The starting design is a 122-residue nanobody set against a Listeria protein, the Cyclic-phosphate processing Receiver domain-containing protein (the sequence here may be one domain of it).

Target: MNIFIDDLRLAPEKYTHSFLTAESFLCWCEAHDYPTIELLSLDHDLGDEFMNGFELVKQLVELRMPVKRVQFHTDNMLGFKNMYYFLKNAAERGSLPTIESIEKRKIICIDGVESIAPYMVL

Starting nanobody: EVQLVESGGGLVQPGGSLRLSCAASGFTFRRYSMSWVRQAPGKGLEWIGRIKAFGRINYNPSLESLVTISRDNSKNTLYLQMNSLRAEDTATYYCARPGGILGPGLEGLAYWGQGTTVTVSS

This is the structural model for those sequences.
Amino acid sequence: MNIFIDDLRLAPEKYTHSFLTAESFLCWCEAHDYPTIELLSLDHDLGDEFMNGFELVKQLVELRMPVKRVQFHTDNMLGFKNMYYFLKNAAERGSLPTIESIEKRKIICIDGVESIAPYMVL
Amino acid sequence: EVQLVESGGGLVQPGGSLRLSCAASGFTFRRYSMSWVRQAPGKGLEWIGRIKAFGRINYNPSLESLVTISRDNSKNTLYLQMNSLRAEDTATYYCARPGGILGPGLEGLAYWGQGTTVTVSS
């Protein structure tokens, strides 16, 4: 299943589940006994009163989340670097049991609709 | 199979302290929220509190000054520290794990230990 976490943007069509907050995603994972996640795409800035994307990445490592592909679709370049290197270092230590790839994706706007750029644009 | 085994109960004098343990097996402990619940003789179940998988702890407000919940994910163990014990704290104490959707208090708790008995008596 393909999961999109963003407090503002609509999930592109390929995502099967969308969450406005990191907390609601984590609660959903627990409630469903941590199904394997084929693709997780997340933003850093998820609202001031909620867990941000870096805090979520720390929880992915702590929980040993069964995620195969992680993509960051954030415009926040400092947030991206923090999330990317934290998660990459954890993956190299074996803290993410099913991890296959960690990538940056660019958000583009087509006809007033924001979407994640095709992989090769990055 | 999910197994929860409480220990550390016994006889304690009023004003005393006690630490209960709950050994968990048969599931990935760090991924699940855990609750403590008690039942005084002849009374209904009373929810004590919950420690969420991502670290947040919620207490029954009437008991918050008396108890501290913690967990050690490396030992697959949940703890309940109780201080300033009173005769009314005499009960069987249970640890419990949700089986699905996380609800308030007792809601959704599906896996229970056998309990450990605490007696507060002069």

Numbering runs sequentially along each chain, with no antibody scheme. In CDR1, the binder's R30 and R31 hydrogen-bond to the target backbone from E62 to R64, while its Y32 and S33 meet target E30. F54 in CDR2 rests on target L26, C27 and Q59. In CDR3, R97 forms a salt bridge with target D33, and L102 lies against target C27 and E30. All structures and outcomes here are model predictions, untested by experiment.

### Variant 1: R31→F

Binder R31 lies against target Y34, makes a backbone hydrogen bond to it, and also bonds to the backbone of target L63 and R64. With R31→F, the modelled complex seems far more loosely bound. The variant has no reliable pose, so its contacts can't be read. A likely reason is that a phenyl ring cannot replace arginine's hydrogen-bond donors. R31 stays.

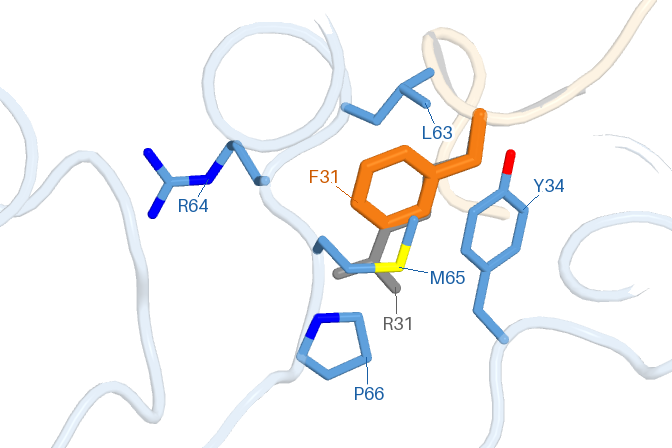
R31→F laid onto the earlier pose near target Y34, L63 and R64, with the old side chain in gray, the new one in orange and target residues in blue. These views use one predicted model apiece and draw its polar contacts as dashes; the text counts only contacts that most of the models share.

### Variant 2: Y32→R

Next door in CDR1, Y32 sits against target E30 and Y34 and hydrogen-bonds to D33. Per the model, Y32→R probably boosts affinity for the target.

The arginine forms a salt bridge with D33 and a hydrogen bond to the backbone of E30. CDR2 gains contacts too: binder K52 reaches target C27, and binder F54 adds target E23 and M51. A long, positive side chain plausibly suits this acidic patch, and the loops may seat better as a result. This becomes the best design so far.

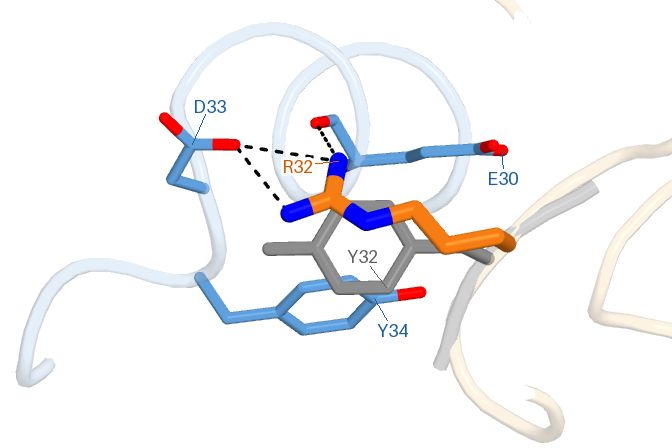
Y32→R beside target E30, D33 and Y34.

### Variant 3: G100→L

G100 in CDR3 only grazes target E30 and A31. Variant G100→L is predicted to be affinity-lowering.

Despite its size, the leucine does no more than brush A31. Binder L102 picks up target A31 but loses C27, and binder K52 loses C27 as well. The extra bulk, or the loss of glycine's backbone freedom, may shift the loop without adding useful packing. The edit is dropped.

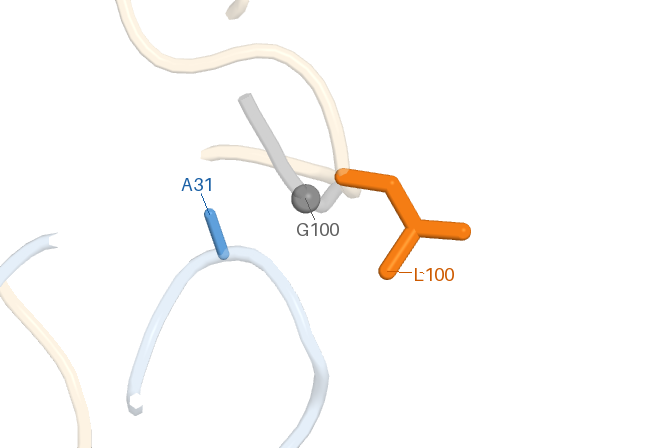
G100→L next to target A31.

### Variant 4: A53→T + I101→E

A53 in CDR2 lightly touches target E30, Y34, Q59 and L63, while I101 in CDR3 skims target A31. The predicted call on A53→T + I101→E is that it enhances binding.

Both new residues keep the same faint contacts, so the contacts don't explain the gain. Threonine might fill its space a little better, or glutamate might suit a position with little target contact, but this variant alone can't separate them. Both edits are carried forward.

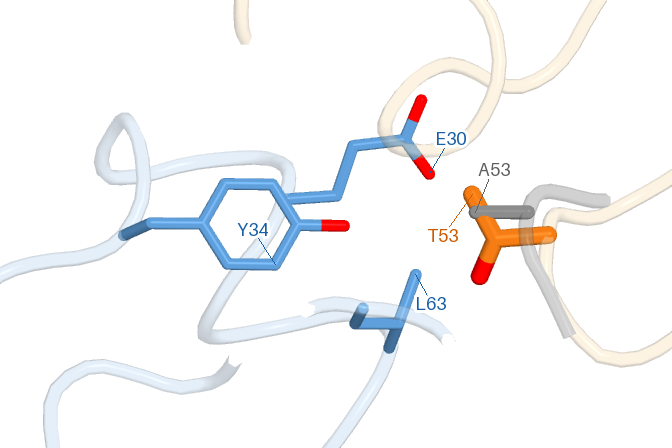
A53→T among target E30, Y34 and L63.

### Variant 5: R31→L

Binder R31 still links target Y34 with the backbone of L63 and R64. If the binder takes on R31→L, its engagement with the target is expected to be severely impaired. As with phenylalanine, the model cannot place the nanobody with confidence. An aromatic and an aliphatic replacement now behave alike, which suggests that hydrophobic surface is no substitute for polar contacts here. R31 is kept.

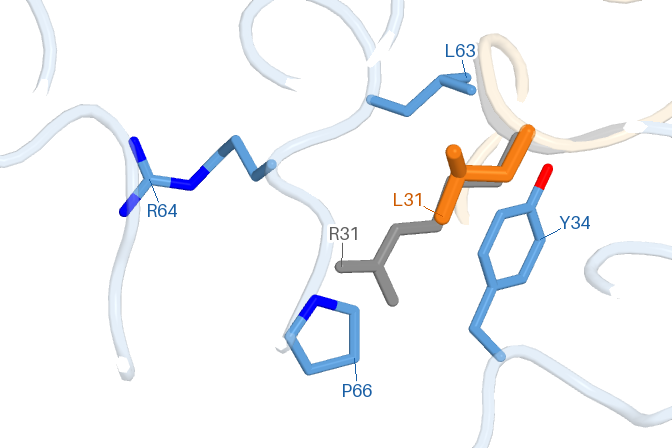
R31→L overlaid on the earlier pose, with target Y34, L63, R64 and P66.

### Variant 6: R32→Q

In the best design so far, R32 pairs with target D33 and bonds to the backbone of target E30. With R32→Q applied, predicted binding is greatly reduced.

Glutamine keeps neither interaction and only just reaches E30. It can donate hydrogen bonds, but it is shorter and neutral, so polarity alone appears insufficient. Arginine's charge and reach are probably what matter, and it stays.

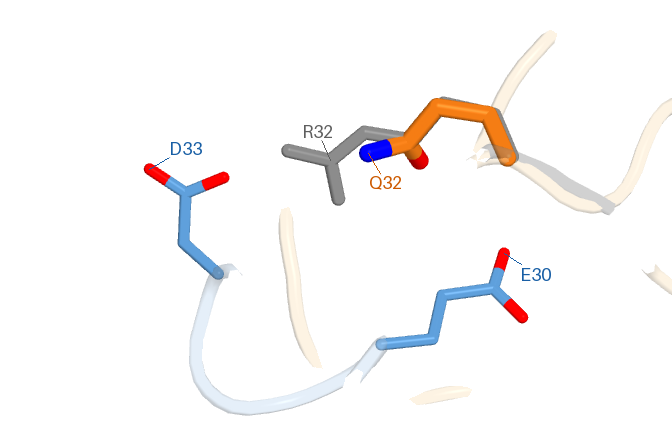
R32→Q with target E30 and D33.

### Variant 7: F54→D

The binder's F54 ring spreads over target E23, L26, C27, M51 and Q59. With F54→D, the computed complex seems more loosely bound.

Aspartate retains only the M51 contact. Its CDR2 neighbours also lose packing, K52 against target C27 and R56 against target E23. A small, charged side chain probably covers this partly hydrophobic patch poorly, and it may be repelled by E23. F54 remains.

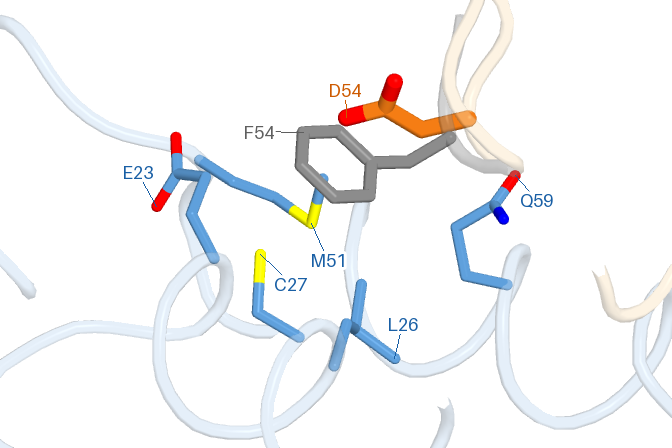
F54→D against target E23, L26, C27, M51 and Q59.

### Variant 8: R31→F

This edit returns on a binder that now carries R32, T53 and E101, with R31 still holding target Y34 and the backbone of L63 and R64. According to the model, R31→F probably lowers affinity sharply. Again no dependable pose emerges. The edits gathered elsewhere apparently cannot make up for this arginine, and the best design so far is unchanged.

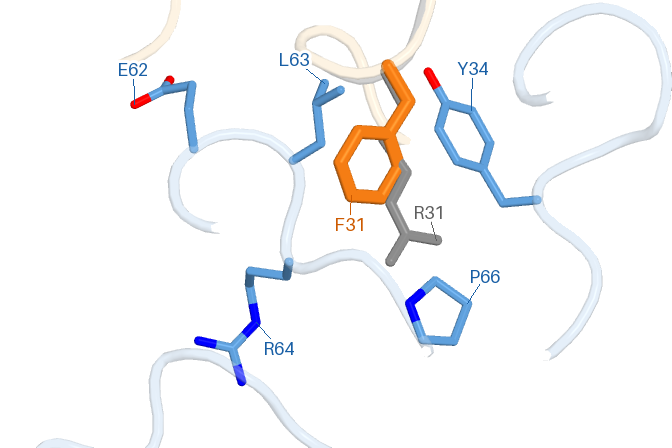
R31→F superposed on the earlier pose, near target Y34, E62, L63, R64 and P66.

### Variant 9: R56→E

R56 in CDR2 lies along target E23 and forms a salt bridge with it. Variant R56→E is predicted to be roughly affinity-preserving.

The glutamate makes no lasting contact with the target, so a salt bridge disappears at little apparent cost. Perhaps the pair is exposed to water, where such bridges often contribute little, and the new side chain can simply turn away. With no clear gain, R56 stays.

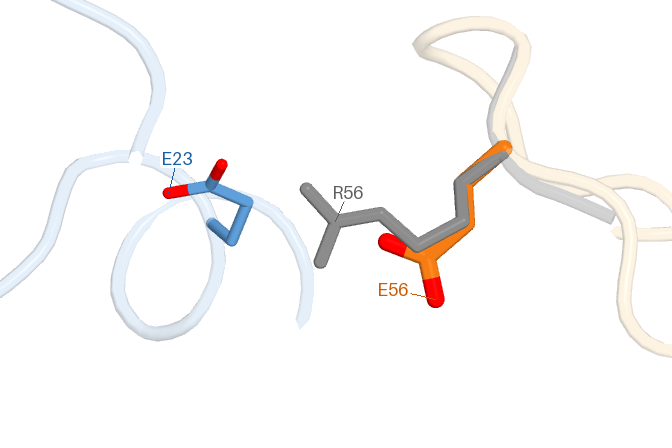
R56→E near target E23.

### Variant 10: K52→M

K52 in CDR2 rests against target C27. For K52→M, the prediction is enhanced binding.

Methionine touches C27 only lightly, so added contact doesn't account for the result. One possibility is that a neutral side chain of similar length is cheaper to shield from water than a charged lysine. The edit joins the best design so far.

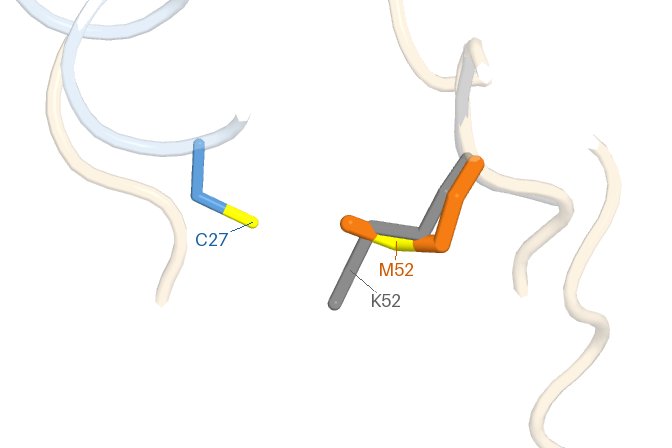
K52→M beside target C27.

### Variant 11: E101→I

Binder E101 has only a glancing contact with target A31, and this edit restores the starting residue. If the binder takes on E101→I, its modelled engagement with the target will likely be preserved.

Isoleucine brushes A31 just as glutamate does. Since undoing this half of A53→T + I101→E changes little, the threonine probably supplied that earlier gain, although this comparison is made with M52 present. E101 is retained.

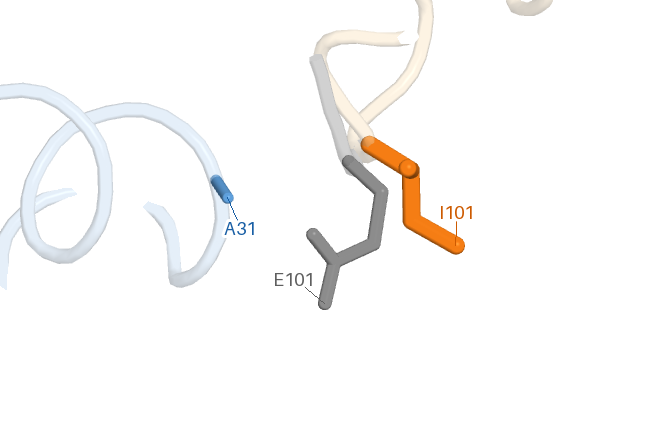
E101→I next to target A31.

### Variant 12: T53→L

Binder T53 sits in light contact with target E30, Y34, Q59 and L63. With T53→L applied, binding is expected to be much reduced.

Leucine presses on E30, and over in CDR1 the binder's R30 loses its hydrogen bond to the backbone of target E62. Alanine and threonine both fit here, so the likely problem is size: leucine may prop the surfaces apart. Light contacts on several sides need not mean there is room to grow. T53 stays.

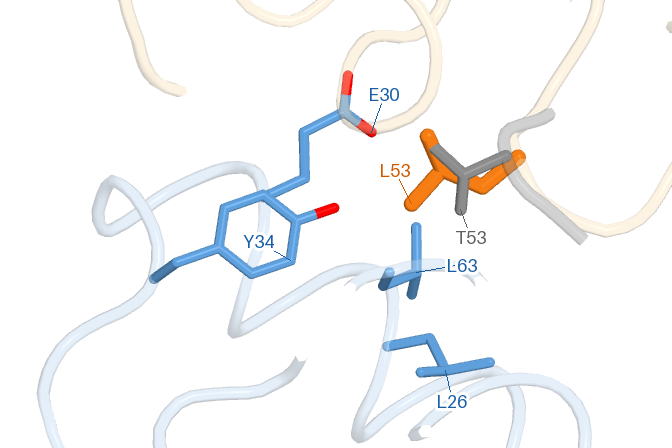
T53→L among target L26, E30, Y34 and L63.

### Variant 13: R56→H

Binder R56 still has its packing and salt bridge with target E23. With R56→H, the predicted complex seems about as tightly bound.

Histidine stays against E23 but gives up the salt bridge. Together with the glutamate variant, this suggests that the charge pair adds little. The edit is not carried forward.

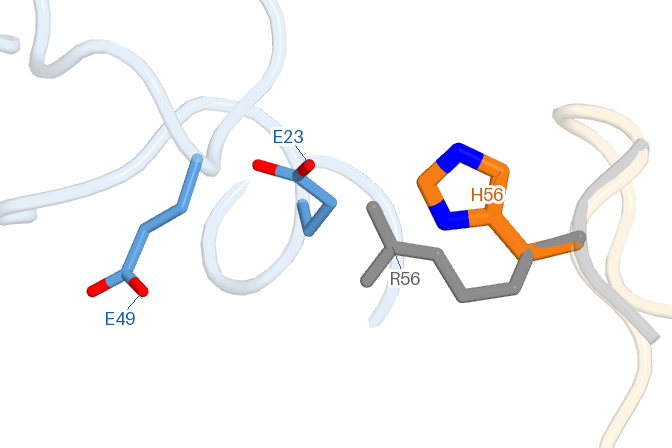
R56→H with target E23 and E49.

### Variant 14: R32→L

Binder R32 engages both the charge of target D33 and the backbone of target E30. Per the model, R32→L probably lowers affinity.

Leucine lies against E30 but makes neither polar interaction. That remaining packing may be why the setback is milder than with glutamine, which hardly reached the target. Tyrosine, glutamine and leucine all lack the salt bridge and all fare worse than arginine, which is kept.

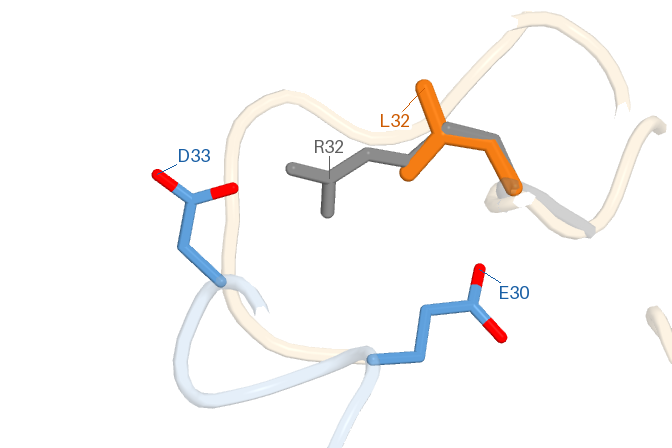
R32→L beside target E30 and D33.

### Variant 15: R31→E

This edit reverses the charge of binder R31, which contacts target Y34 and the backbone of L63 and R64. Variant R31→E is computed to be affinity-lowering.

Glutamate keeps both the packing and the backbone hydrogen bond with Y34, but the bonds to L63 and R64 are gone. A flexible polar side chain seems able to preserve the pose where phenylalanine and leucine do not. It cannot donate hydrogen bonds to backbone carbonyls, though, which likely explains the loss. R31 stays.

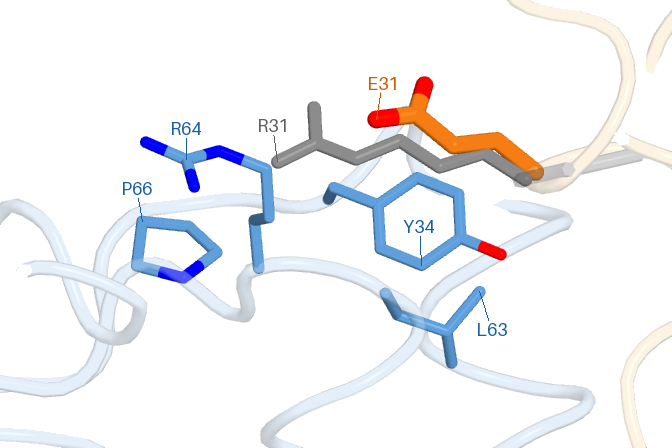
R31→E near target Y34, L63, R64 and P66.

### The final design and what this target wants

The best design overall is variant 10, carrying Y32→R + K52→M + A53→T + I101→E.

Final nanobody: EVQLVESGGGLVQPGGSLRLSCAASGFTFRRRSMSWVRQAPGKGLEWIGRIMTFGRINYNPSLESLVTISRDNSKNTLYLQMNSLRAEDTATYYCARPGGELGPGLEGLAYWGQGTTVTVSS

It is predicted to bind far better than the starting design, though confidence in its modelled interface is only moderate.

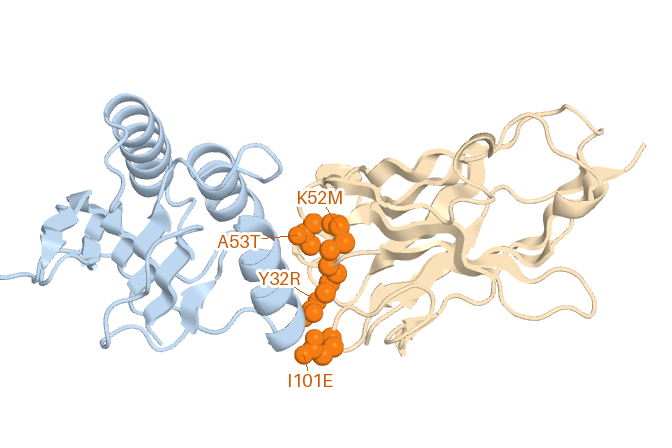
The whole final complex, with the target in pale blue, the binder in pale orange and the side chains that differ from the start as orange spheres.

The predictions favor two arginines in the binder's CDR1: R31 for target Y34 and the backbone of L63 and R64, and R32 for the acidic patch at E30 and D33. In CDR2 they favor phenylalanine at 54 over the target surface around L26, C27 and M51, a compact residue such as threonine at 53, and methionine over lysine at 52. Binder R30, S33 and L102 also contact the target but were never varied, so their preferences are unknown.

Binder positions 56 and 101 tolerate the replacements tried. The changes to avoid, going by the models, are hydrophobic or acidic residues at 31, neutral ones at 32, aspartate at 54, and leucine-sized bulk at 53 or in place of G100.